# Editing a minibinder against 2-amino-4-hydroxy-6-hydroxymethyldihydropteridine pyrophosphokinase

The target is 2-amino-4-hydroxy-6-hydroxymethyldihydropteridine pyrophosphokinase from Gammaproteobacteria.

Target sequence: MAQVFVSIGSNQQRRKHIQAGITRLGQRLPDLLISPVYETAAVGFEGDPFLNLVIGFESDESPEALNEWFKAIEIEQGRQQGGKKFAPRTLDLDLLLYGDRVQAQQGLQLPRDEIEKYAFVLQPLADIVPDGVYPGRDQTFAEMWAAALAQGTMMPGQRIEWMPVTANDR

Starting binder: MEELIDFLKSKGFKLVRERPSKKTAIYVFRKPVGGVTLFVNLWFRNGKVDWVFMYVVPEDDSPAAQRVIEEFEKLYEEVLEKAKR

In silico complex, binder last:
Amino acid sequence: MAQVFVSIGSNQQRRKHIQAGITRLGQRLPDLLISPVYETAAVGFEGDPFLNLVIGFESDESPEALNEWFKAIEIEQGRQQGGKKFAPRTLDLDLLLYGDRVQAQQGLQLPRDEIEKYAFVLQPLADIVPDGVYPGRDQTFAEMWAAALAQGTMMPGQRIEWMPVTANDR
Amino acid sequence: MEELIDFLKSKGFKLVRERPSKKTAIYVFRKPVGGVTLFVNLWFRNGKVDWVFMYVVPEDDSPAAQRVIEEFEKLYEEVLEKAKR
Repeated sequence: MAQVFVSIGSNQQRRKHIQAGITRLGQRLPDLLISPVYETAAVGFEGDPFLNLVIGFESDESPEALNEWFKAIEIEQGRQQGGKKFAPRTLDLDLLLYGDRVQAQQGLQLPRDEIEKYAFVLQPLADIVPDGVYPGRDQTFAEMWAAALAQGTMMPGQRIEWMPVTANDR
Repeated sequence: MEELIDFLKSKGFKLVRERPSKKTAIYVFRKPVGGVTLFVNLWFRNGKVDWVFMYVVPEDDSPAAQRVIEEFEKLYEEVLEKAKR
């Protein structure tokens, strides 16, 4: 069993797609830890604001099998017109951590380097597993977040109150 | 903290996971009902409710499952009201 953490994000019909993603994950995963949800500005020049969160669970599945499953969920939530080349992406599921594994090849990046780069990943991760240590280092996620705030390299996102989505909001 | 936990248990939820810490504690509650499983993630900071995430996992799309989902949305309002205390 490995401790797995996954970043979830959406900037289109955000509550609907995040709720659907969590529902699909919950069909296989019986006791998800779910971080607070944060609203953040889009990364880059333009784009609608994102909602972002981190989830945690234990798994015996390989990182490759998990990524394959996440991709299937993303396709289900993002495909409206059959795979056109610039189709909008409505749900992002990104593997952040897989136990203490360190791997940077063959389509995997563990730990995911976005943990060090973006508040929308690090803040919810530090919420859900503050005492966890970044694999290969001697620094907890809480310490990383505190350092990022102190250095001014990241800004806190705004927490969003979360209401369950009814079936008719799908 | 204890009042909201007891409230959820009185509604038939079972505590299935917890992550206690000095400042923040996370509790995961689960209730299977009529083709639906209901979940609550309840977060406490310094003994007060800090955040709540409630979600549903339907096993089917029957009318009974839809009624359970609607009742769960009403429960959300009760949870928020108790969290203010």

All structures and binding outcomes here are computed, not measured.

## R17->H + V28->S

Editing the binder with R17->H + V28->S is predicted to be damaging. R17 forms a salt bridge with target D31, hydrogen-bonds to its backbone and lies against target L33, whereas histidine only grazes D31. Serine gives up V28's packing on D31. Either loss could matter, and the starting binder remains the parent.

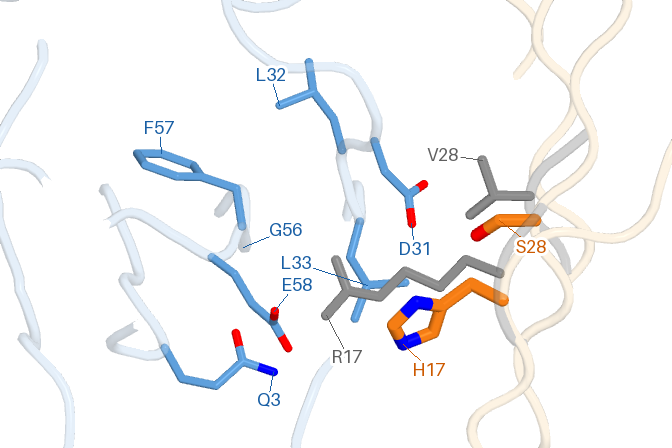
R17->H + V28->S near target D31, L32 and L33, with old side chains gray, new ones orange and target residues blue. The close-ups each come from a single predicted structure, whose polar contacts are dashed; the discussion ignores those that don't recur across predictions.

## W51->Y + I69->V

W51->Y + I69->V is predicted to be tolerated, without improving on the parent. On the binder's fourth strand, W51 covers target S35, P36 and V37. Tyrosine still meets P36 and adds hydrogen bonds to the target backbone at V37 and I160, perhaps an even trade. Binder V69 settles against target T166.

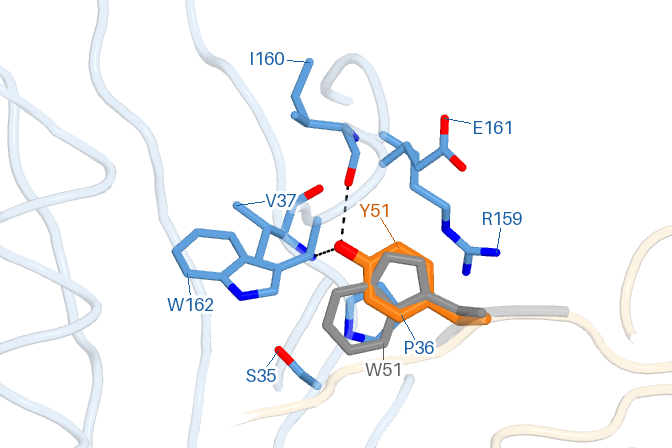
W51->Y beside target P36, V37 and I160.

## R30->M + N41->I

R30->M + N41->I is predicted to be harmless, and the parent stays. Binder R30 has only a faint contact to lose. Isoleucine keeps N41's packing on target I34 but cannot supply its hydrogen bonds to the backbone of L32 and I34, which therefore seem dispensable.

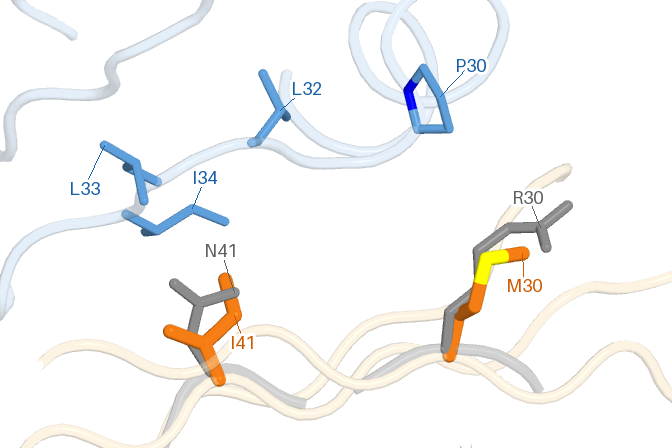
R30->M + N41->I near target P30, L32 and I34.

## W51->I + V56->K

The W51->I + V56->K mutant comes out far behind in the prediction. It has no reliable bound arrangement, so its contacts cannot explain the result. Isoleucine may be too small to cover target S35 to V37, or lysine may disturb the binder where V56 makes a backbone hydrogen bond with target T23.

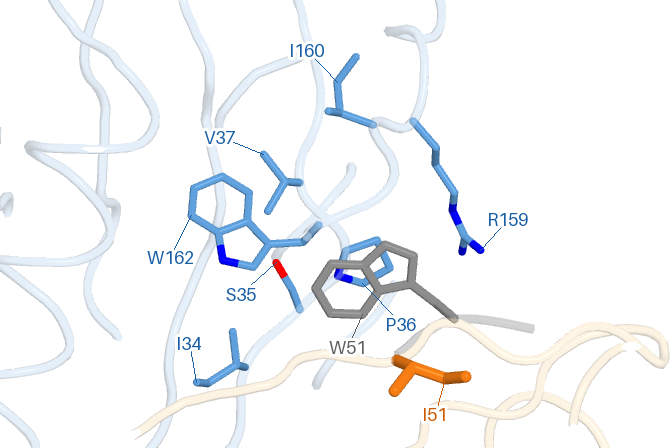
W51->I laid onto the parent's pose, near target S35, P36 and V37.

## V28->F + Y55->M

With V28->F + Y55->M, the binder is predicted to bind much worse. Its Y55 rests on the hydrophobic target residues I22 and I34, while methionine leaves I34 for Q19 and T23. Position 28 shifts from target D31 to L33, and binder R17 loses its hydrogen bond to the D31 backbone. Both the missing ring and the added bulk are plausible causes.

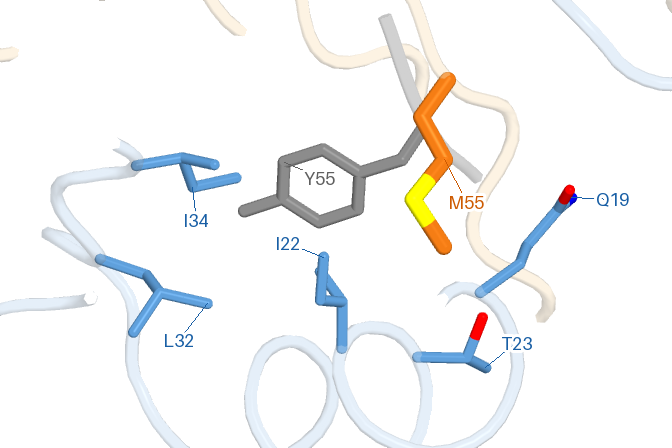
Y55->M among target Q19, I22, T23 and I34.

## V16->E + Y76->L

V16->E + Y76->L makes little difference to predicted binding and is not kept. Binder position 16 only brushes target D31 either way. On the binder's second helix, leucine retains Y76's contact with target M163 but loses P164 and the hydrogen bond to the W162 backbone, apparently at little cost.

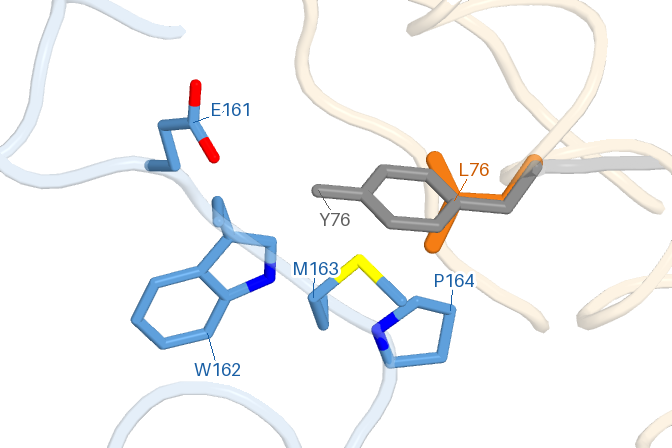
Y76->L beside target W162, M163 and P164.

## R17->S + N41->M

R17->S + N41->M is computed to be unfavorable. Serine is probably too short to replace R17's bonds to target D31 and makes no lasting contact. Methionine lies on target L33 and I34 without N41's hydrogen bonds, and binder W43 loses its own to the I34 backbone.

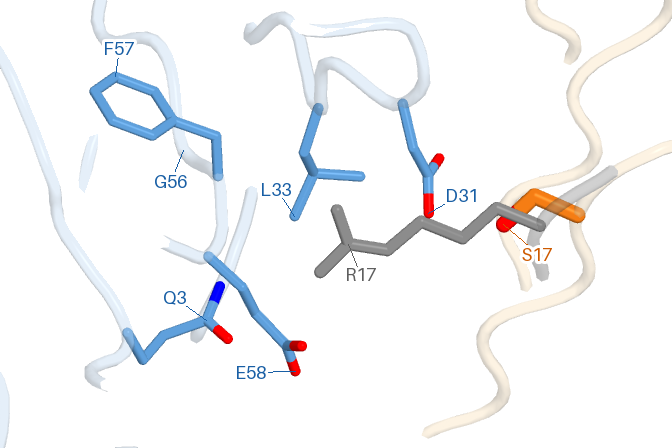
R17->S near target D31 and L33.

## R30->S + D50->N

The R30->S + D50->N mutant comes out level with the parent in the prediction and is set aside. Binder position 30 again gives up very little. Asparagine exchanges D50's salt bridge with target R159 for a backbone hydrogen bond, suggesting that this charge pair is optional.

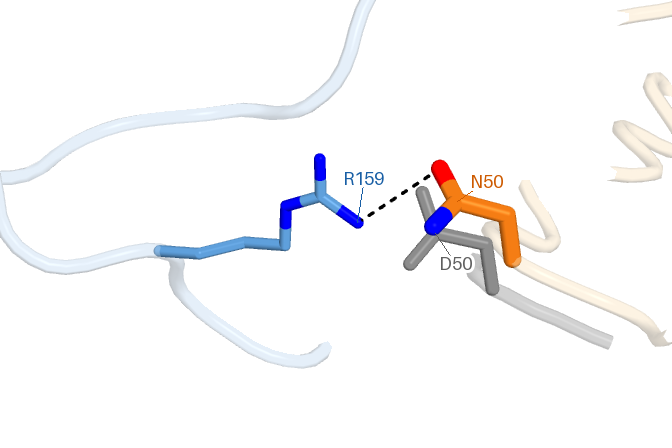
D50->N beside target R159.

## N41->G + F53->M

N41->G + F53->M is predicted to be tolerated, though the parent stays. Glycine loses N41's contacts, and methionine keeps target V37 and W162 while releasing I22 and I34. Binder Y55 gains a hydrogen bond to the backbone of target L32, which may partly compensate.

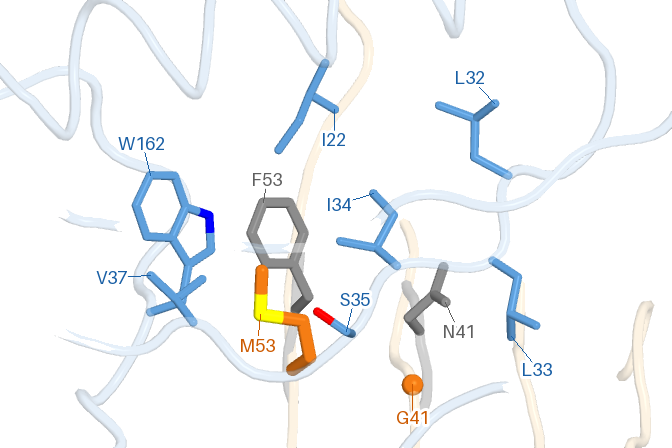
N41->G + F53->M near target L32, I34, V37 and W162.

## N41->F + M54->S

N41->F + M54->S is predicted to be harmful. Phenylalanine spreads over target L32, L33 and I34 in place of N41's hydrogen bonds, but binder R17, V28 and W43 each lose contact with that stretch, possibly through crowding. Serine also gives up most of M54's contact with target P164.

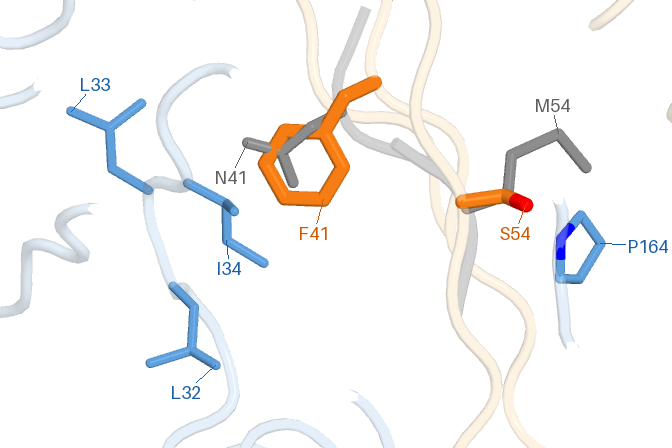
N41->F + M54->S near target L32, L33, I34 and P164.

## R17->K + E77->I

R17->K + E77->I is predicted to be advantageous, and this mutant becomes the parent. Lysine keeps arginine's hydrogen bond to the target D31 backbone and its packing on D31 and L33, without the salt bridge. On the binder's second helix, E77 scarcely reaches target M163, whereas isoleucine packs against it. That hydrophobic pairing could explain the gain, but neither edit is tested alone.

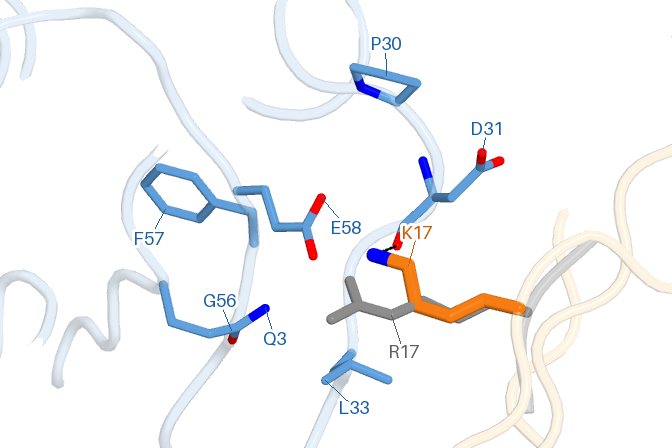
R17->K near target D31 and L33.

## W51->Y + Y76->W

The W51->Y + Y76->W mutant comes out ahead in the prediction and is the new parent. Binder Y51 covers less surface than tryptophan but hydrogen-bonds to the target backbone at V37 and I160. W76 keeps tyrosine's contacts with target W162, M163 and P164. Along the same binder helix, I77 now reaches target P164, L80 meets E161, and K84 forms a salt bridge with E161.

W51->Y brought no gain alongside I69->V, so the benefit may depend on W76 or on the changed parent.

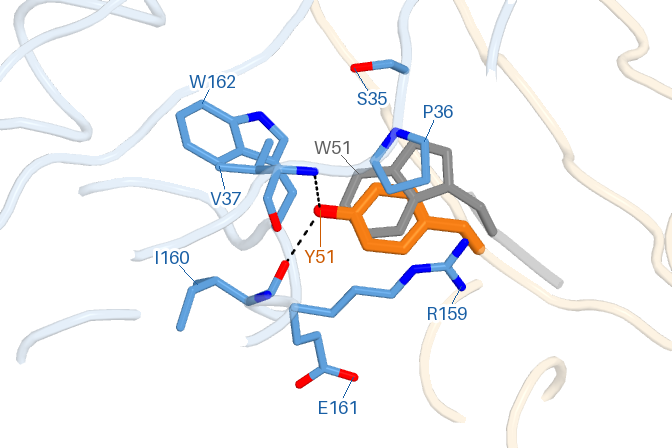
W51->Y beside target P36, V37 and I160.

## I26->K + Y51->M

I26->K + Y51->M is predicted to be severely damaging. Methionine retains only target P36, losing Y51's packing on V37 and its hydrogen bonds. Binder K26 still touches target I128, adds L33 and bonds to the D127 backbone. Losing the ring at 51 is a plausible cause, although the new charge at 26 may contribute.

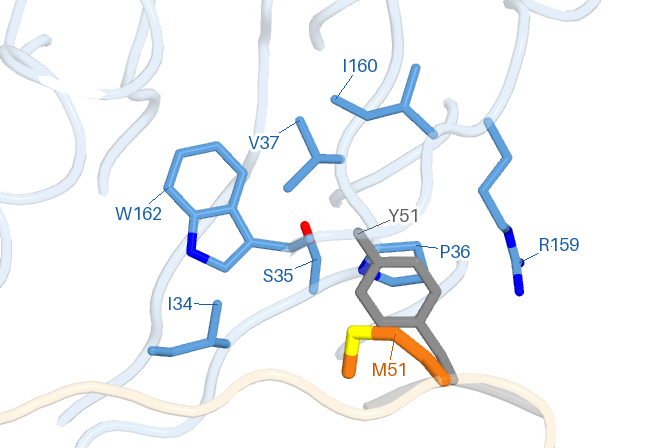
Y51->M near target P36, V37 and I160.

## W43->Y + V57->S

W43->Y + V57->S is computed to be strongly unfavorable. On the binder's third strand, W43 spans target I34, S35, P36, D127 and I128 and bonds to the I34 backbone. The smaller tyrosine reaches only P36 and D127, bonding to the D127 backbone instead. Serine trades V57's packing on target G26 and Q27 for contact with T23. Reduced coverage at either site could be responsible.

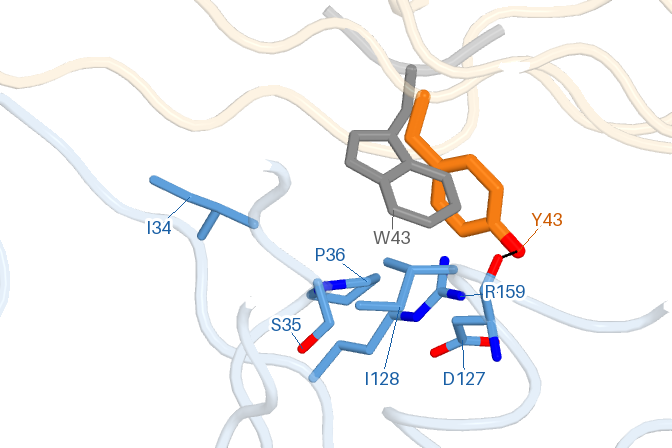
W43->Y among target I34, P36, D127 and I128.

## I26->R + F53->Y

The I26->R + F53->Y mutant is predicted to bind worse. Arginine replaces I26's packing on target I128 with a hydrogen bond to its backbone. Binder Y53 bonds to target Q19 and leaves W162, while binder W43 and Y51 lose hydrogen bonds to the target backbone at I34 and V37. The new polar contacts may come at the expense of the existing fit.

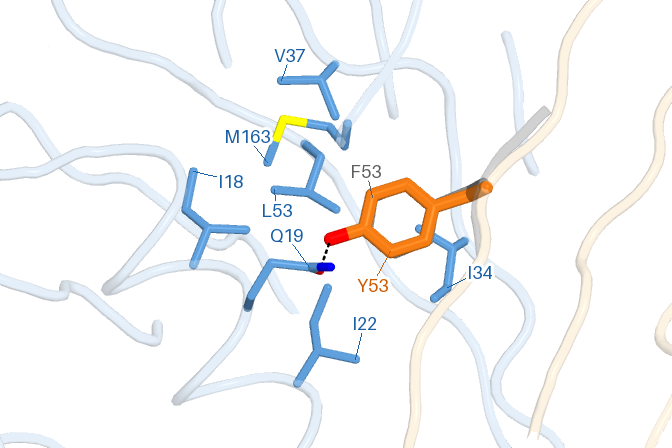
F53->Y among target Q19, I22, I34 and V37.

## F39->K + N41->Y

F39->K + N41->Y falls far behind in the prediction. Lysine loses F39's packing on target D31 and forms no salt bridge in return. Binder Y41 still bonds to the backbone of target L32, but no longer to I34. Binder V16, K17 and I26 also lose packing, which suggests a wider disturbance of the sheet's fit.

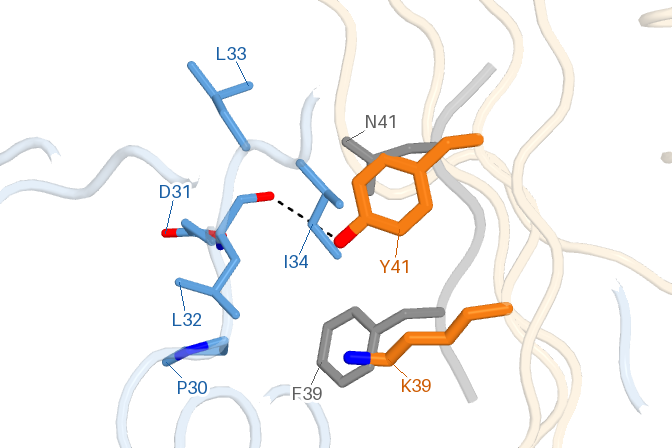
F39->K + N41->Y near target P30, D31, L32 and I34.

## K17->E + N41->Q

K17->E + N41->Q is predicted to be harmful. Glutamate loses K17's hold on target D31 and L33, perhaps because acidic D31 repels it. Glutamine preserves N41's contacts with target I34 but drops the hydrogen bond to L32.

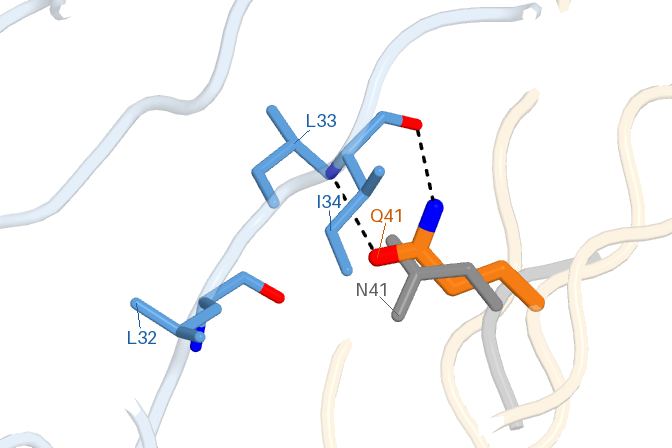
N41->Q beside target L32, L33 and I34.

## The best design

The best design carries R17->K + E77->I + W51->Y + Y76->W. It is predicted to bind far better than the starting binder, with a confidently modelled interface.

Final binder: MEELIDFLKSKGFKLVKERPSKKTAIYVFRKPVGGVTLFVNLWFRNGKVDYVFMYVVPEDDSPAAQRVIEEFEKLWIEVLEKAKR

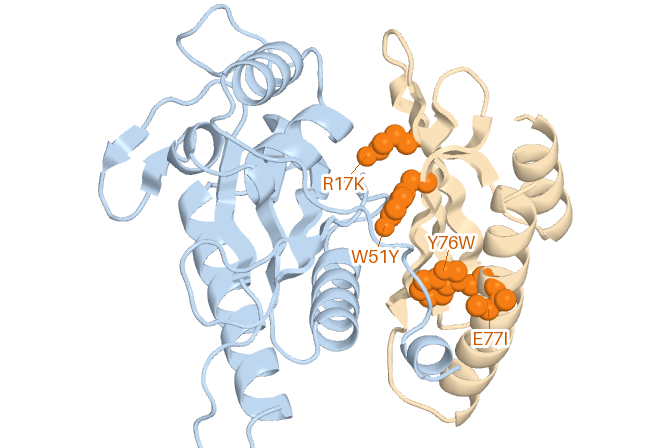
The final complex, with the target pale blue, the binder pale orange and side chains that differ from the start shown as orange spheres.

## What this target wants

Because every edit comes paired with another, preferences at single positions are inferences.

The predictions favor a binder sheet that covers target D31 to V37 and neighboring I22 with aromatic side chains: tryptophan at 43, tyrosine or tryptophan at 51, and tyrosine at 55. Position 53 suits a nonpolar residue, phenylalanine or methionine. Near target D31, they favor a long, basic side chain at binder position 17, along with the original I26, V28 and F39. V57 is worth keeping against target G26 and Q27.

On the binder's second helix, the predictions favor hydrophobic contact with target W162 to P164, supplied by W76 and I77. Binder positions 16, 30, 50 and 69 accept the changes tried, and position 41 accepts isoleucine or glycine as well as asparagine.

The predictions argue against removing the rings at binder positions 39, 51 and 55, shrinking W43, putting a positive charge at 26, placing histidine, serine or glutamate at 17, and using long or aromatic side chains at 41. A new hydrogen bond is not enough by itself, since several mutants gain one and are still predicted to bind worse.